Shaping a nanobody against TusD

The target is the sulfurtransferase TusD: MSALKYCLLVTGPAYGTQQASSAYQFAQAVVGAGHHLVSIFFYREGVLNANQLTAPASDEFDLVRAWQQLAAEQAVTLNVCVAAALRRGITDQHEAEQLNLAAANLQPGFTLSGLGALAEATLTCDRMVQF

The starting nanobody is: EVQLVESGGGQVETGGSLRLSCQASGSPISDYTVAWFRQRPGKEREFVATIARKTGRTTYGSSVKGRFTISRDNAKSTVYLQMNSLKPEDTAVYYCYAFNGYSSSWGQGTQVTVSS

The two are predicted to dock like this:
Amino acid sequence: MSALKYCLLVTGPAYGTQQASSAYQFAQAVVGAGHHLVSIFFYREGVLNANQLTAPASDEFDLVRAWQQLAAEQAVTLNVCVAAALRRGITDQHEAEQLNLAAANLQPGFTLSGLGALAEATLTCDRMVQF
Amino acid sequence: EVQLVESGGGQVETGGSLRLSCQASGSPISDYTVAWFRQRPGKEREFVATIARKTGRTTYGSSVKGRFTISRDNAKSTVYLQMNSLKPEDTAVYYCYAFNGYSSSWGQGTQVTVSS
């Protein structure tokens, strides 16, 4: 069976719905099945998965850091829509400086990207799955 | 809970080597996936290397693959980063990071400066 290239689109926040947790479980299953997980694009409320200031309780799974670790271990690109992120108070150091914001809060391992990255993923991957 | 202290940073000439250490206390290092990140001047933190808690599998960032090696000594509760063939672009603060699915911790960082 040939390995497939998967890309994910995540539109739900880290907590409060099952969208992002389901996406994470799917990502683990894709890797475990021997497929190639190329990238994940976080859009709309999904950008909240990249908020470094997310502090779940000690007995809750820390999905934000779990995404960071998945990217590090599996070389997965984590793209965050820049416009959706800025509108929701999530920014990297570069954008914070350009906009004179008080601080940057993008979780390490994520990259602010335009919708062009999503468009490229839809054209190049074998499977695009939305959550 | 886990506390991480990096050491081994310093100045080195291009082509030289350094070995960074990340010593864990409060919890065994073996309970965590451990990674090194670095922050170059004016840049965001970027992934350097990781060693998985379960399998010991190692993964490297493309800019360091073949030059850097991550390893773990569970008896000393320490993770190492052996950095060979250093280049000026490797100049950064290097951070140790540990994560087990529920708890994460960053070290304070150690400065590496590579002179031409």

The site is a largely polar, helical surface of TusD running from Arg65 to Glu73, flanked by loop residues such as Phe61, Asp62 and Gln107. The nanobody meets it with all three binding loops (CDRs) and some framework. Residues are numbered sequentially along each chain, without an antibody scheme.

Every structure and binding effect here is computed, and none is measured. Each step makes one or more replacements in the template, the best design so far.

Problem: What does Gly101Pro do in the nanobody's CDR3?

Solution: The predicted effect is strongly positive, and this becomes the template. Proline keeps glycine's backbone hydrogen bond with target Asp62 and adds packing against Phe61 and Ala66. Its ring probably fills space while stiffening the loop. The pose also shifts: binder residues 52 to 54 engage target Glu73, while binder Thr33 loses its bond there and framework Phe37 and Phe47 give up some packing.

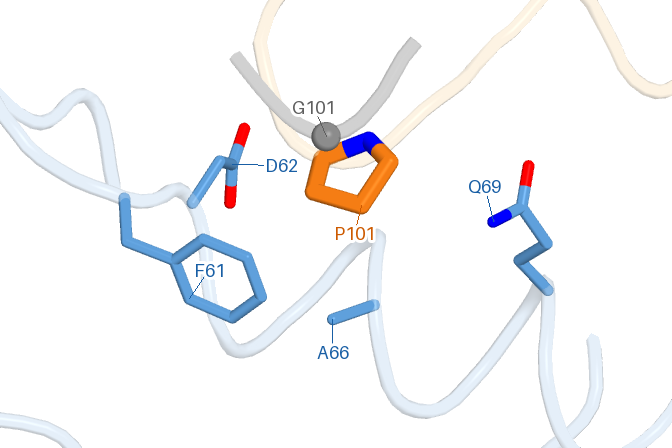
Gly101Pro beside target Phe61, Asp62, Ala66 and Gln69, with the old side chain gray, the new one orange and target residues blue. In every panel, a dashed line is a polar contact in that particular model; the text counts only contacts that most of the models share.

Problem: How does Lys54Thr + Phe99Tyr fare, in CDR2 and CDR3?

Solution: The pair has a positive predicted effect and is carried forward. Thr54 keeps lysine's backbone bond to target Glu73 and adds a side-chain hydrogen bond, a natural role for a hydroxyl beside a carboxylate. Tyr99 packs on target Gln68 and Gln69, as phenylalanine does, and also reaches Arg65. Either replacement could be responsible.

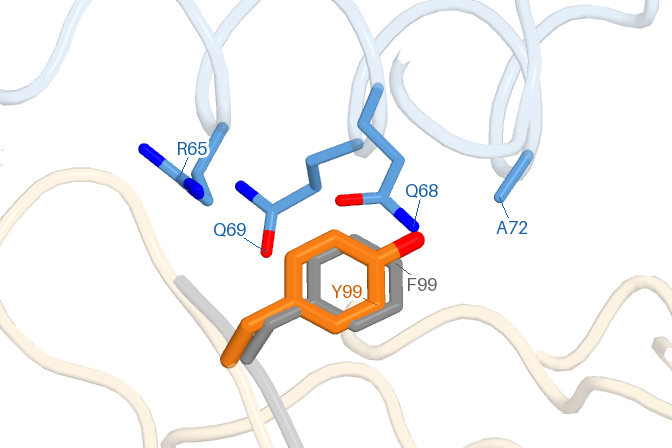
Phe99Tyr with target Arg65, Gln68, Gln69 and Ala72.

Problem: What happens with Pro101Val?

Solution: The predicted effect is strongly negative, so proline stays. The variant has no reliable pose to compare with proline's contacts at target Phe61, Asp62 and Ala66. Valine is similarly sized and nonpolar, which suggests that the ring's shape or backbone constraint matters.

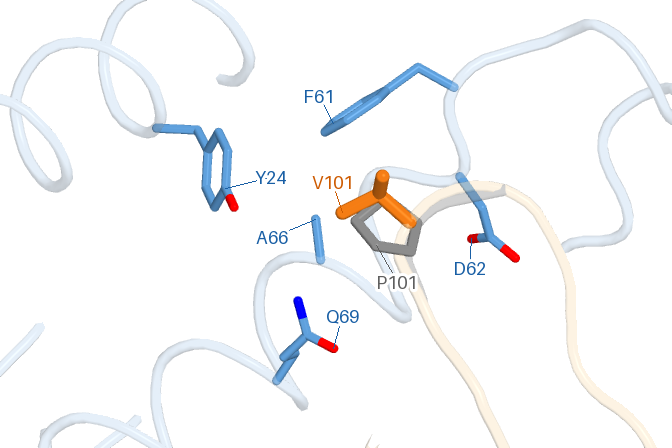
Pro101Val laid onto the template's pose, near target Tyr24, Phe61, Asp62, Ala66 and Gln69.

Problem: What comes of Thr33Ala + Tyr97Pro, in CDR1 and CDR3?

Solution: A large negative effect is predicted, and the template stands. The binding pose becomes uncertain. Alanine cannot make Thr33's hydrogen bond to target Gln69. Tyr97 only grazes target Arg65, Gln68 and Gln107, but proline could distort the strand leading into CDR3. The two causes cannot be separated.

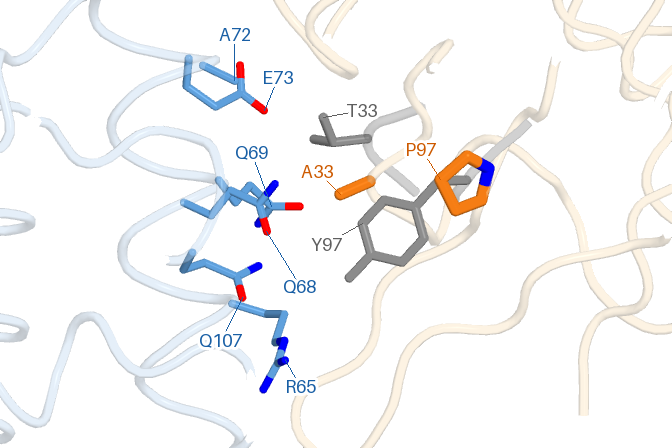
Thr33Ala + Tyr97Pro laid onto the template's pose, with target Arg65, Gln68, Gln69, Ala72, Glu73 and Gln107.

Problem: How does the design respond to Thr55Trp + Tyr99Ser?

Solution: The predicted effect is sharply negative, and neither is kept. No dependable pose emerges. In the template, CDR2's Thr55 bonds to target Glu73 through backbone and side chain, while Tyr99 lies against Arg65, Gln68 and Gln69. Swapping a compact hydroxyl for bulk could hurt, as could removing the tyrosine ring.

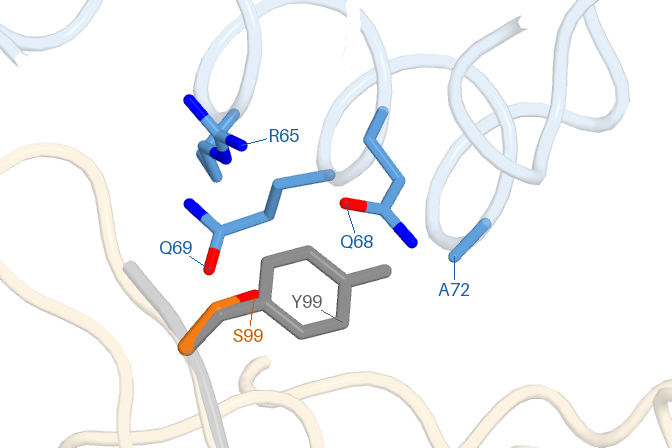
Tyr99Ser laid onto the template's pose, with target Arg65, Gln68, Gln69 and Ala72.

Problem: What about Arg57Trp in CDR2?

Solution: Its predicted effect is strongly negative, so arginine remains. Arg57 hydrogen bonds to the backbone of target Ala71 and Ala72 and rests against Ala75; the variant cannot be placed with confidence. Arginine's long reach and multiple donors probably suit the carbonyls near this helix end better than a rigid indole does.

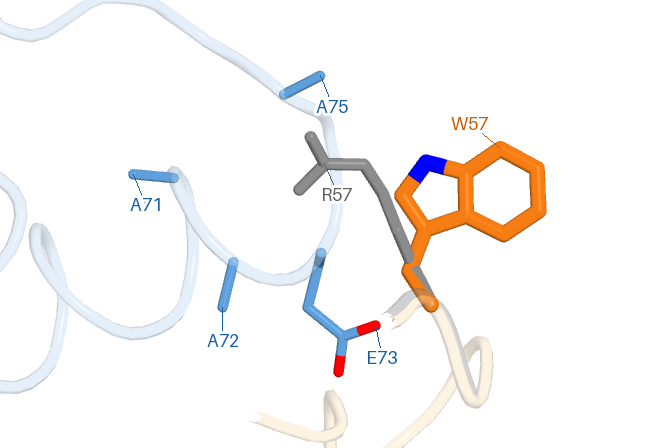
Arg57Trp laid onto the template's pose, beside target Ala71, Ala72, Glu73 and Ala75.

Problem: Where does Arg53Gln + Ser103Gly lead, in CDR2 and CDR3?

Solution: The predicted effect is positive, giving a new template. Gln53 retains arginine's backbone bond to target Glu73 and adds a hydrogen bond to Gln69, pairing amide with amide. Ser103 has no steady contact, and glycine just brushes target Asp62. The new bond is a plausible cause, though glycine may also help the loop.

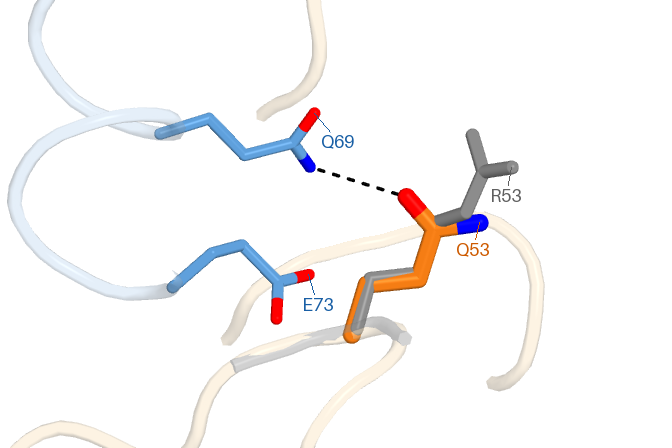
Arg53Gln with target Gln69 and Glu73.

Problem: What follows from Gln53Glu + Tyr97Arg?

Solution: Together they have a large negative predicted effect and are dropped. The pose is unreliable. Gln53 bonds to target Gln69 and Glu73, so glutamate would put negative charge near an acid. Arginine, replacing the lightly touching Tyr97, would put positive charge near target Arg65. Either repulsion might contribute.

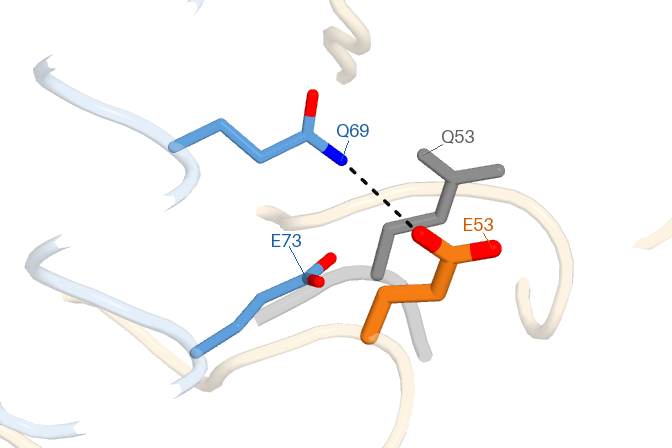
Gln53Glu with target Gln69 and Glu73.

Problem: What does Gln53Leu do?

Solution: The predicted effect is negative, and glutamine stays. Leucine preserves the backbone bond to target Glu73 but has no polar group for Gln69. Losing that hydrogen bond suggests that glutamine's amide is useful here.

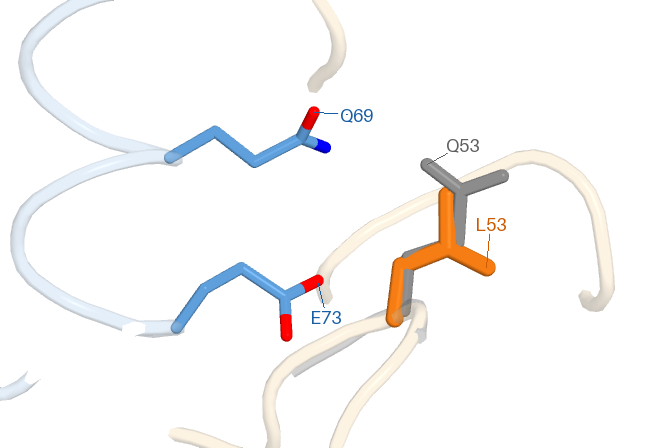
Gln53Leu with target Gln69 and Glu73.

Problem: How does Gly56Tyr play out in CDR2?

Solution: The predicted effect is about neutral, leaving the template unchanged. Gly56 skims target Glu73, and tyrosine finds no lasting contact. The ring probably points away from the interface.

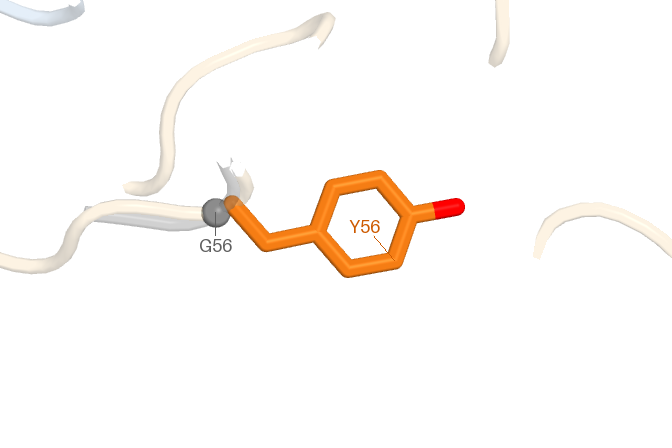
Gly56Tyr, with no target residue close enough to be drawn.

Problem: What is the effect of Tyr99Ala?

Solution: It is predicted to be strongly negative, so tyrosine is retained. Alanine still packs on target Arg65 but loses Gln68 and Gln69. Binder Thr33 also loses its bond to Gln69, and Thr55 its bond to the Glu73 backbone. The ring seems to support neighboring contacts as well as covering the helix.

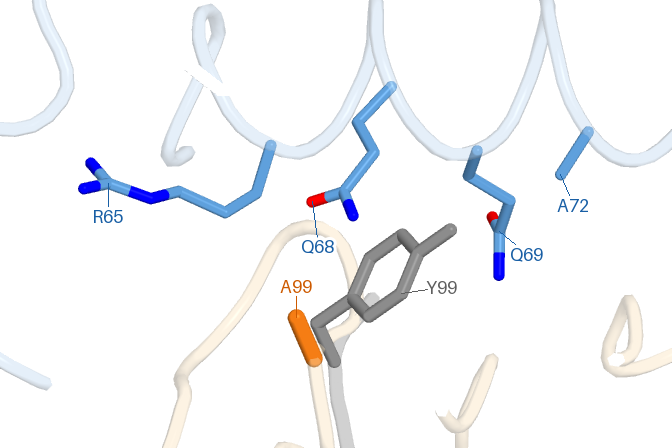
Tyr99Ala with target Arg65, Gln68, Gln69 and Ala72.

Problem: What changes with Thr54His?

Solution: The predicted effect is essentially nil, and threonine stays. Histidine keeps the backbone bond to target Glu73 and trades the side-chain bond for packing on that residue. The backbone contact, shared by lysine, threonine and histidine, may matter more than the hydroxyl.

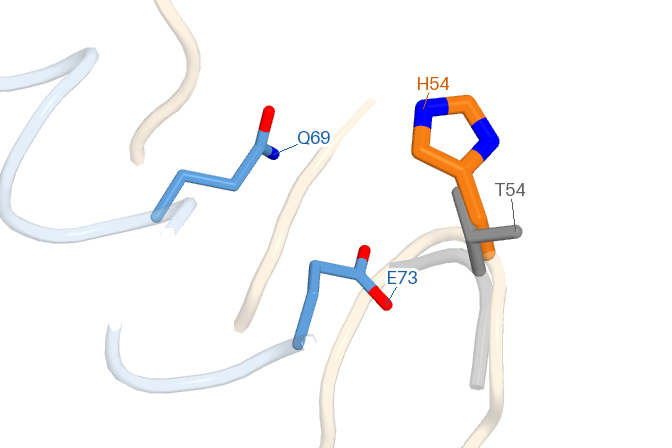
Thr54His with target Gln69 and Glu73.

Problem: How does Ala52Leu fare in CDR2?

Solution: A strongly negative effect is predicted, and alanine remains. Both side chains pack on target Ala72 and Glu73, but with leucine, binder residues 53 to 55 lose their backbone bonds to Glu73. The extra bulk probably pushes the loop away. New bonds from binder Tyr97 to Gln68 and Gln107, and Pro101 packing on Gln69, do not compensate.

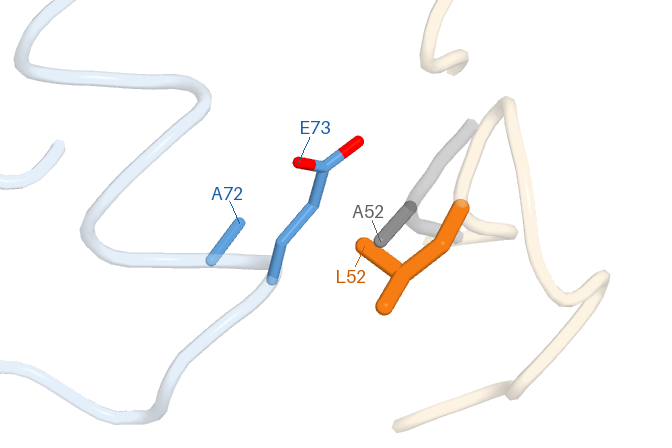
Ala52Leu with target Ala72 and Glu73.

Problem: What does Ser104Gln bring to CDR3?

Solution: The predicted effect is positive, and the replacement joins the template. Serine scarcely reaches target Arg65, whereas the longer glutamine packs against it and forms a hydrogen bond, as suits an amide facing a guanidinium group. Binder Tyr97 also gains bonds to target Gln68 and Gln107, which may contribute.

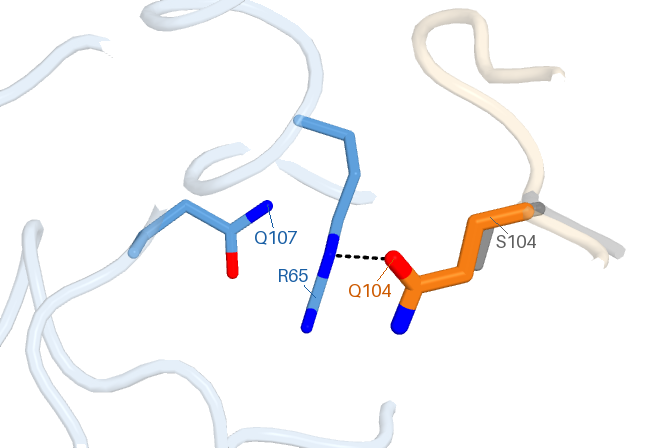
Ser104Gln with target Arg65 and Gln107.

Problem: What does Tyr99Ala do with Gln104 in place?

Solution: Again the predicted effect is strongly negative, and the template holds. Tyrosine's packing on target Arg65, Gln68 and Gln69 dwindles to glancing contact. Gln104 apparently cannot make up for the missing ring.

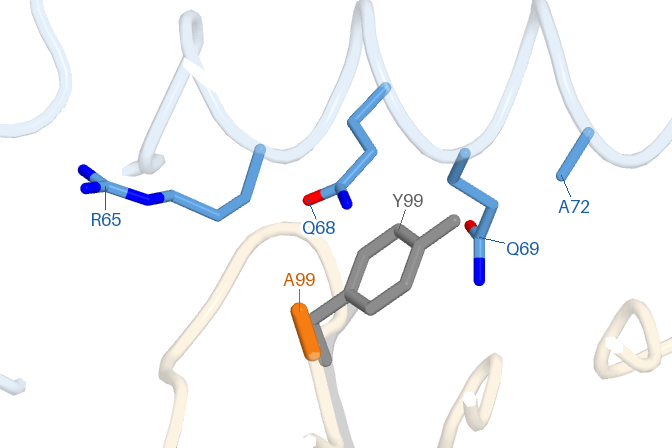
Tyr99Ala with target Arg65, Gln68, Gln69 and Ala72.

The best design carries Arg53Gln + Lys54Thr + Phe99Tyr + Gly101Pro + Ser103Gly + Ser104Gln. It is predicted to bind far better than the starting nanobody, with a confidently modelled interface.

Its sequence is: EVQLVESGGGQVETGGSLRLSCQASGSPISDYTVAWFRQRPGKEREFVATIAQTTGRTTYGSSVKGRFTISRDNAKSTVYLQMNSLKPEDTAVYYCYAYNPYGQSWGQGTQVTVSS

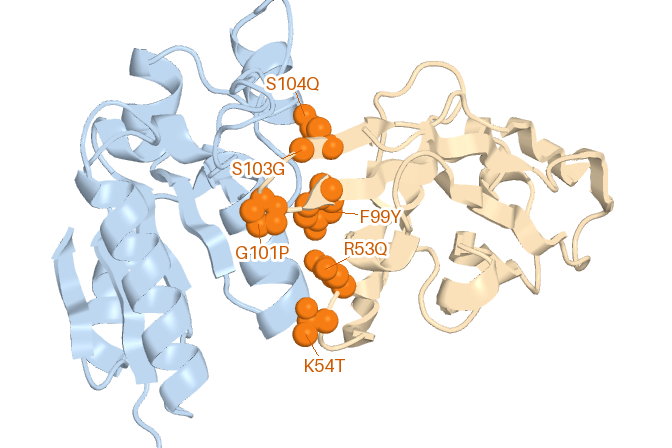
The final complex, with the target pale blue, the binder pale orange and side chains that differ from the start as orange spheres.

Against TusD, the predictions favor a CDR2 whose backbone at positions 53 to 55 bonds to target Glu73. That loop does best with a small residue at 52, an amide at 53 for target Gln69, and arginine at 57 for the backbone of target Ala71 and Ala72. Binder position 54 accepts threonine or histidine, and tyrosine at 56 adds nothing.

In CDR3, they favor proline at 101 against target Phe61 and Ala66, an aromatic ring at 99 across Arg65, Gln68 and Gln69, and glutamine at 104 reaching Arg65. Binder Thr33, Thr55 and Tyr97 supply further hydrogen bonds, though none is replaced alone. The changes to avoid are leucine at 52 or 53, tryptophan at 57, valine at 101 and a small side chain at 99. Placing like charges near target Glu73 or Arg65 also looks risky, though that evidence comes from a combined replacement.